# Changing a minibinder against a Planktothrix coiled-coil protein

The target is a coiled-coil domain-containing protein from Planktothrix sp., and the sequence used here may be just one domain of it. The site is a mostly helical surface with adjoining loops, where nonpolar side chains sit among acidic and basic ones.

Target sequence: QSKQNQINTLNSQLNKANYDIKELHAQKNVLSQKINCLNQDINQKQAEINQLTRQLIQYSNMRIAEGKYIGNIKEKNSRYHFNPKCPDWKMLVAEYVLRLDDSPNRNIVSSNNSRIFIKHHLKKCKNCSQLN

Starting binder, 90 residues: MSVREILRRLIRDREFRREFRRFDRELERIEEENKDKENREEARRIKRRKSRSFFRRYAERNGPGEEQDRFIREALRAFRGFPDDDDDFF

In silico complex, binder last:
């Protein structure tokens, strides 16, 4: 009978331990799901930060083509342009605005002073003169 | 590859320059033929559609559609004189 009391006590303790294990597994599962959601949120926010940073860098690096004339003063036998309807004018402005003239053979100048282009031996674009 | 790098390569590419000149002449003809105020909005829609289609040909190399749409927007903003989407949406 004393051994029966010990068996009953041990069974009660075993049942409590099994219940506690079950509760801990449930808590572990809830925490694991929360960690996964937080990791997904972190990844999404990092992507948003990267996108905004790229936009800020690109926006701050553009320049404005305010000059009447535009031309590449490093290109042998090239022309300078002055008519916005000229497709070559449009291409040079896009290159200037986006700072794409960053190689040794490209230096695009936007200026109201045509003498700069003449000093670098550029000629006036014939297509710009004929358009309108 | 970034939009900036793609544009750098395109602007220097001989075939792109030839096709851009052809495309630009087509847009100028459309504008000239539709100086009438009654046709202006329709001509603007046509020019916008053609401009987006032109740059889309060169956007496919960049993969998914969102990257392509971003390239098209930035190209249209860099090449002045082309209609953009800002009039319709923001």
């Amino acid at each position: 009978q004393s051994k029966q009391n010990q068996i009953n006590t041990l069974n009660s303790q075993l049942n409590k331990a099994n219940y506690d294990i079950k509760e801990l597994h449930a808590q572990k599962n809830v925490l694991s799901q929360k960690i996964n959601c937080l990791n997904q949120d972190i990844n999404q926010k990092q992507a948003e930060i990267n996108q905004l940073t790229r936009q800020l860098i690109q926006y701050s690096n553009m320049r404005i083509a305010e000059g009447k004339y535009i031309g590449n003063i490093k290109e042998k036998n090239s022309r300078y342009h002055f008519n916005p309807k000229c497709p070559d004018w449009k291409m040079l402005v896009a290159e200037y605005v986006l700072r794409l003239d960053d190689s040794p053979n490209r230096n695009i100048v936007s200026s109201n002073n045509s003498r700069i282009f003449i000093k670098h031996h550029l000629k006036k674009c014939k297509n710009c003169s004929q358009l309108n | 590859m970034s939009v900036r790098e793609i544009l750098r390569r395109l602007i220097r590419d001989r075939e792109f320059r030839r096709e851009f000149r052809r495309f630009d002449r087509e847009l100028e003809r459309i504008e000239e033929e539709n100086k009438d105020k009654e046709n202006r909005e329709e001509a603007r829609r046509i020019k916008r559609r053609k401009s987006r289609s032109f740059f889309r040909r060169y956007a496919e190399r960049n993969g998914p559609g969102e990257e392509q749409d971003r390239f098209i927007r930035e190209a249209l903003r860099a090449f002045r004189g082309f209609p953009d989407d800002d009039d319709d949406f923001f």

Every structure here is predicted, and every effect reflects a model's rating of the interface, not a measurement. Each step makes one or more changes to the binder and is compared with the running best, which at first is the starting design.

## Step 1: I11K

Binder I11, in helix 1, rests against target E95. With lysine there, the design ranks far lower, and the model cannot place it reliably. A positive charge near a glutamate looks attractive, but this position probably needs nonpolar bulk more than it needs an ion pair.

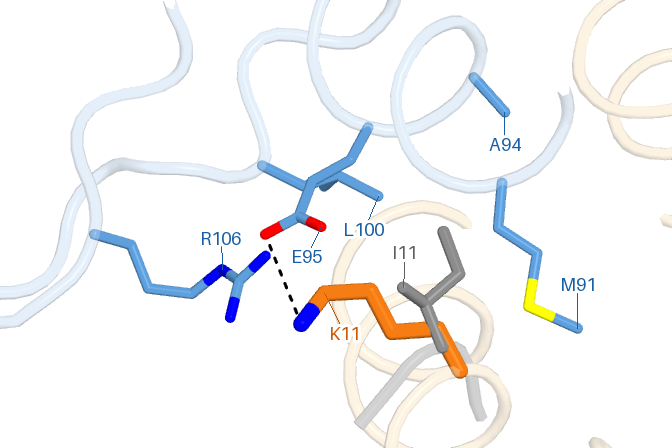
I11K near target M91, A94, E95 and L100, with the old side chain gray, the new one orange and target residues blue. Only one of the repeated predictions is pictured each time, with dashes for its possible hydrogen bonds; the description keeps to bonds found in a majority of the models.

## Step 2: D24E/E74S/F79A/R80E

In helix 2, D24 touches target P87 and forms a salt bridge with target K90. E74, in helix 4, hydrogen-bonds to target Q58. In the following loop, F79 lies against target M91 and A94, while R80 has no lasting contact.

The combination ranks far lower and has no dependable binding mode. Removing the F79 ring could empty a hydrophobic contact, but the four changes cannot be separated here.

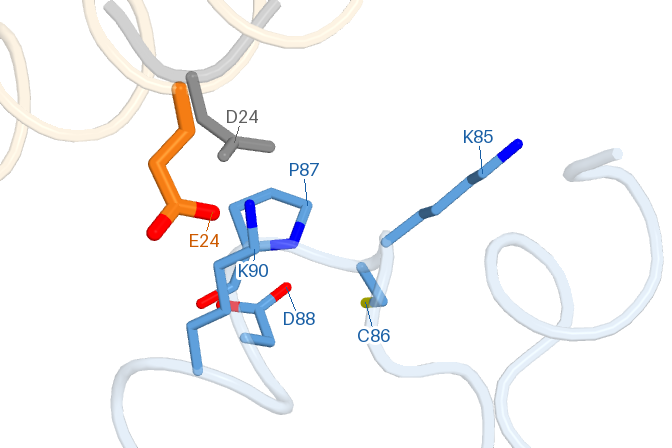
D24E laid onto the earlier design's pose, near target P87, D88 and K90.

## Step 3: I11Y/R21H/E28Y/E74T

I11 contacts target E95, and E74 bonds to target Q58. In helix 2, R21 leans on target P87 and pairs with target D88, while E28 pairs with target K90.

This variant ranks far below the running best, with its placement left uncertain. It gives up two salt-bridging side chains and puts a large ring at position 11, any of which might contribute.

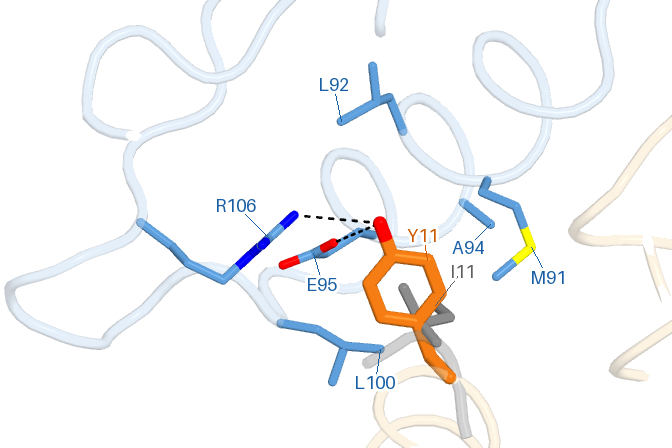
I11Y among target M91, A94, E95 and L100.

## Step 4: R12K

R12, in helix 1, hydrogen-bonds to the backbone of target L100 and sits near the like charge of target R106. The swap ranks lower. Lysine only grazes those two residues, and the bond from binder E74 to target Q58 also goes. Since the charge is unchanged, arginine's reach and multiple hydrogen-bond donors are probably what matter.

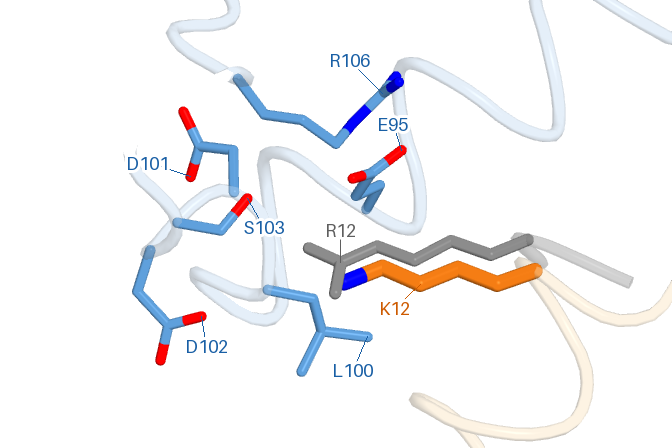
R12K beside target L100, D102, S103 and R106.

## Step 5: R73A

R73, in helix 4, makes no consistent contact with the target. With alanine, the design ranks higher and becomes the running best. A73 has no steady partner either, though binder F82 now meets target Y59. Removing a long, charged side chain may let this region settle differently, but direct contacts do not explain the gain.

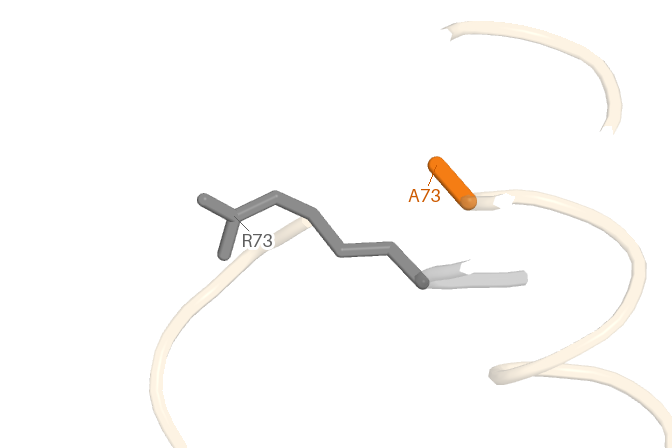
R73A, with no target residue close enough to be drawn.

## Step 6: R17L/D24T/R77L/F79L

R17, in helix 2, pairs with target D88 and lies along target M91. D24 pairs with target K90, R77 in helix 4 rests on target Y59, and F79 covers target M91 and A94.

The result ranks far lower, and the model finds no convincing arrangement. Two salt bridges and an aromatic contact are at stake together, so no single change can be blamed.

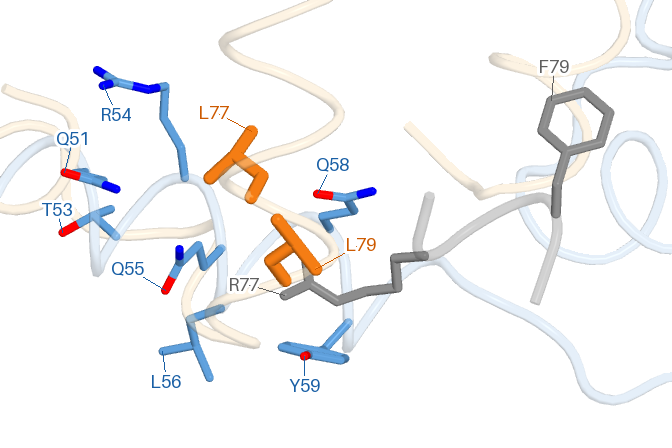
F79L and R77L laid onto the earlier design's pose, with target R54, Q55, Q58 and Y59.

## Step 7: E74M

In the running best, E74 only brushes target Q58. Methionine leaves the ranking about where it was and is not kept. M74 lies against target Q58 and L98, while binder F82 shifts from target Y59 to A65. A flexible nonpolar chain appears to fit here, without a clear benefit by itself.

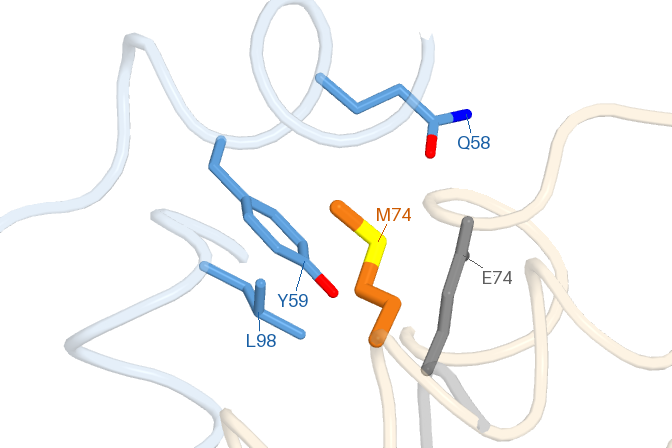
E74M near target Q58, Y59 and L98.

## Step 8: F20L/R21Q/E28K/A78L

F20, in helix 2, nestles against target P87, K90 and M91. R21 touches target P87 and M91 and pairs with D88, while E28 touches target K85 and pairs with K90. A78, in helix 4, faces target A94 and L98.

Together the changes rank far lower, with no trustworthy complex. Possible causes include a lysine facing target lysines, the lost ring and ion pairs, and crowding at position 78.

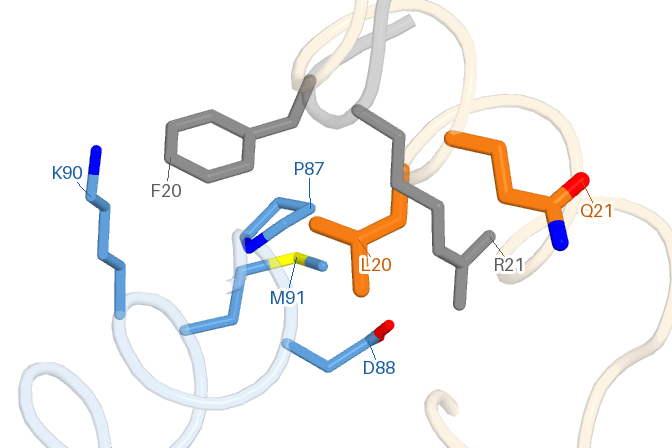
F20L and R21Q laid onto the earlier design's pose, by target P87, D88, K90 and M91.

## Step 9: L7M/F20K/R21I/E28A

L7, in helix 1, lightly touches target L98 and L100. F20 sits on target P87, K90 and M91, and R21 and E28 pair with target D88 and K90, respectively.

This set ranks far lower too, and its docking is unresolved. It shares changes at positions 20, 21 and 28 with step 8, which suggests that this face of helix 2 matters as a group.

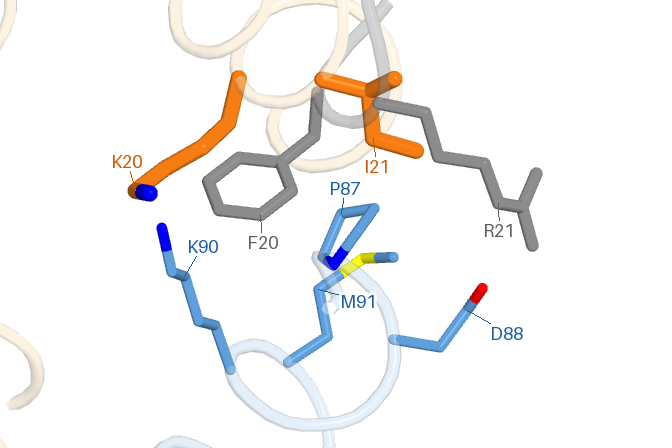
F20K and R21I laid onto the earlier design's pose, by target P87, D88, K90 and M91.

## Step 10: D24E

D24 contacts target P87 and forms a salt bridge with target K90. One extra methylene is enough to make the design rank far lower.

E24 keeps both contacts, but binder R17 loses its bridge to target D88, and binder R12 loses target S103 and R106. The longer side chain may push the binder out of register. This change could also account for much of the drop in step 2.

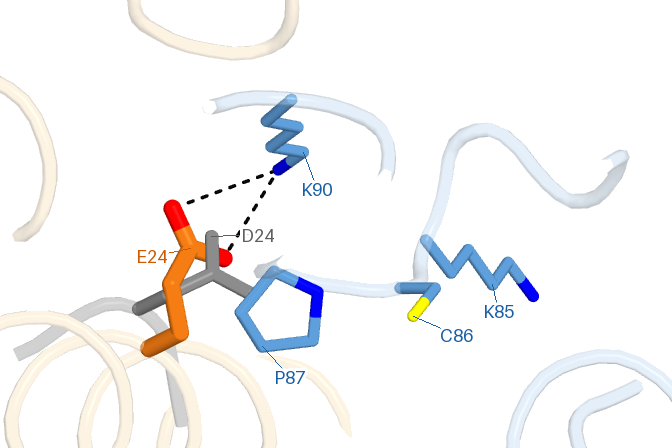
D24E next to target K85, P87 and K90.

## Step 11: F82L

F82, in the loop after helix 4, lies against target Y59 and M62. The leucine variant ranks about the same and is set aside. L82 has no persistent contact, so the ring's contacts seem dispensable and are unlikely to explain step 5.

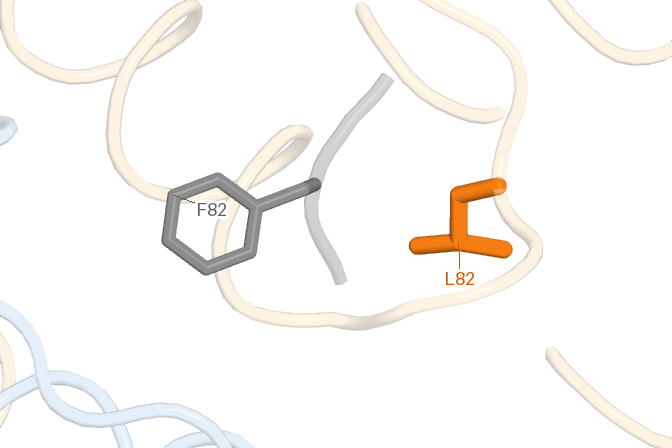
F82L, with the old binder laid onto the new pose and no target residue close enough to be drawn.

## Step 12: R17L

R17 forms a salt bridge with target D88 and runs along target M91. Leucine ranks far lower.

L17 still touches target M91, and binder F16 joins it, but the bridge is gone. Binder E28 also loses target K90, and binder R12 loses target S103 and R106. The ion pair probably helps orient the whole binder, a job that extra nonpolar contact does not replace.

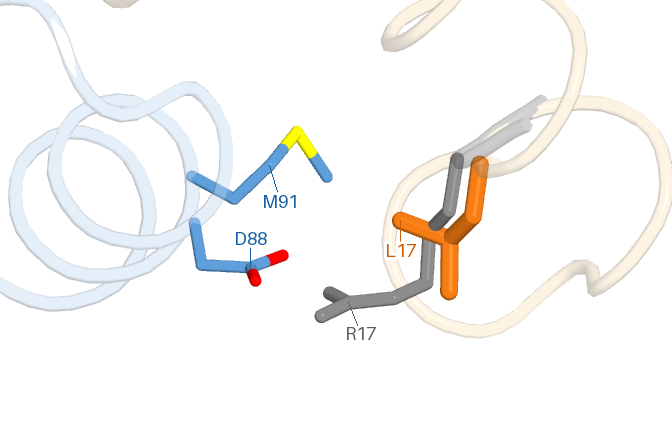
R17L with target D88 and M91.

## Step 13: R4K

R4, in helix 1, hydrogen-bonds to the backbone of target L98 and R99 and rests on target L100. There is no real change in rank, so arginine stays. K4 keeps only the L100 contact, and binder F82 leaves target Y59. These backbone bonds apparently count for less than the one made by R12.

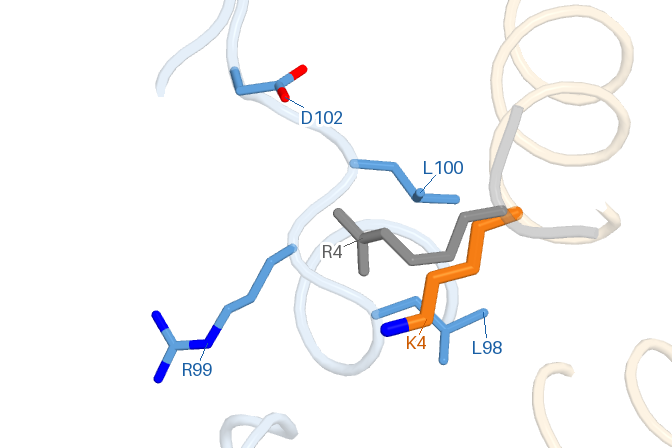
R4K near target L98, R99, L100 and D102.

## Step 14: I6T/I11L/D24S/E74M

I6, in helix 1, has no regular target partner. I11 contacts target M91 and E95, D24 touches target P87 and pairs with K90, and E74 skims target Q58.

The combination ranks higher, and all four changes enter the running best. T6 stays out of contact, L11 keeps the same partners, and S24 touches target P87 and hydrogen-bonds to K90. M74 spans target Q58, M62 and L98. Binder L7 closes onto target L98, while binder R12 comes off target R106 and binder F82 off Y59.

Better packing around target L98 is a plausible reason, but no change earns the credit alone, and E74M by itself was neutral. Serine does show that position 24 can work without a charge.

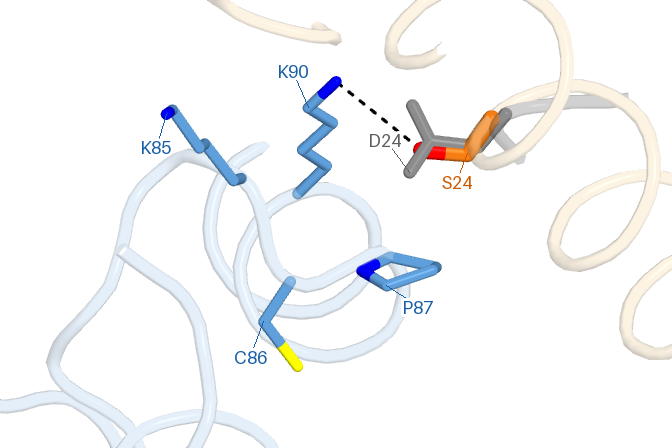
D24S next to target K85, P87 and K90.

## Step 15: L11M

L11 sits against target M91 and E95. Methionine ranks lower. It reaches target A94, E95 and L100 but leaves M91. Considering isoleucine, leucine and lysine as well, this pocket seems to prefer a compact, branched hydrophobe to a long chain.

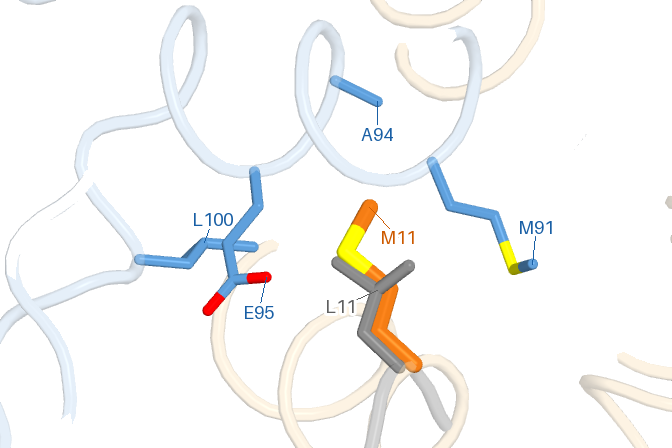
L11M among target M91, A94, E95 and L100.

## Step 16: A73L

A73 makes only glancing contact with target Y59. With leucine the design ranks about level, and alanine is retained. L73 finds no stable partner. The gain in step 5 may therefore come from removing arginine more than from making the side chain small.

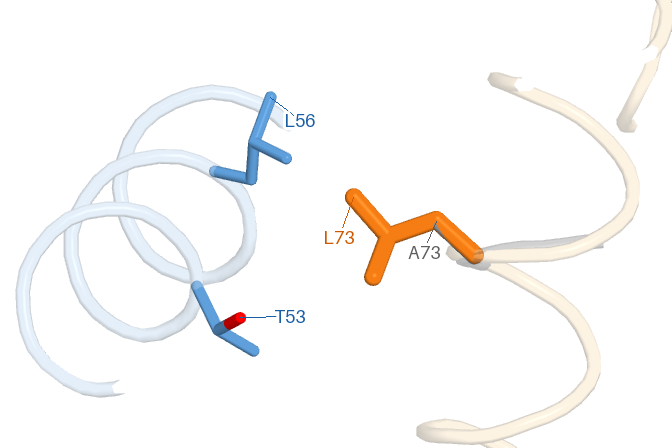
A73L near target T53 and L56, with the old binder laid onto the new pose.

## Step 17: R70I

R70, in helix 4, lies close to the like charge of target R54. The ranking is essentially unchanged with isoleucine, which is not carried forward. I70 touches target Q51, but binder M74 loses target L98. Either these effects offset each other or the repulsion was minor.

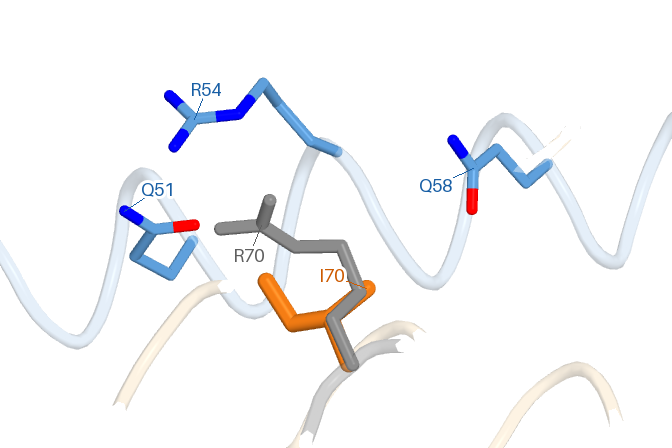
R70I near target Q51, R54 and Q58.

## The final design

The best design overall comes from step 14 and carries I6T/I11L/D24S/R73A/E74M. It ranks far higher than the start, and its interface is predicted with confidence.

Final sequence: MSVRETLRRLLRDREFRREFRRFSRELERIEEENKDKENREEARRIKRRKSRSFFRRYAERNGPGEEQDRFIAMALRAFRGFPDDDDDFF

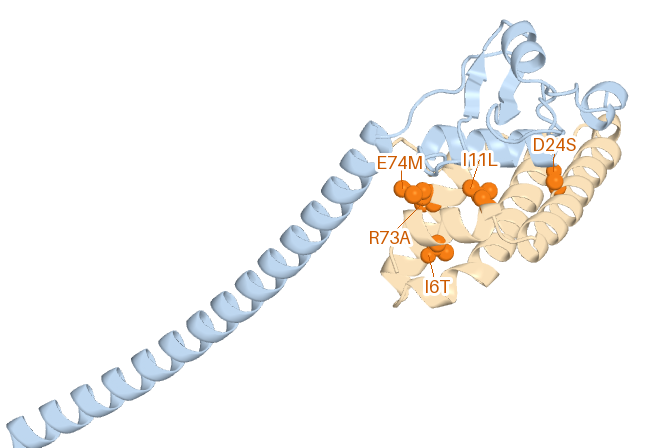
The final complex, with the target pale blue, the binder pale orange and side chains that differ from the start as orange spheres.

## What this target wants from a binder

The predictions favor a nonpolar center with precisely placed polar contacts around it. Binder position 11 does best with leucine or isoleucine against target M91 and E95. F20, A78 and F79 cover the patch around target M91 and A94, although they were changed only in combinations. L7 and M74 meet target L98.

Arginine is favored at binder position 17, for target D88, and at 12, where it bonds to the target L100 backbone and S103 and pairs with E95. Position 24 suits a short polar side chain, serine or aspartate, facing target K90. The salt bridges from binder R21 to target D88 and from binder E28 to target K90 look worth keeping, again on combined evidence only. Binder R8 pairs with target D102 but was never tested.

The predictions argue against lysine or methionine at 11, lysine at 12, leucine at 17, glutamate at 24, arginine at 73, and replacing several helix 2 contacts at once. Binder positions 4, 70 and 82 tolerate the substitutions tried, with no predicted gain.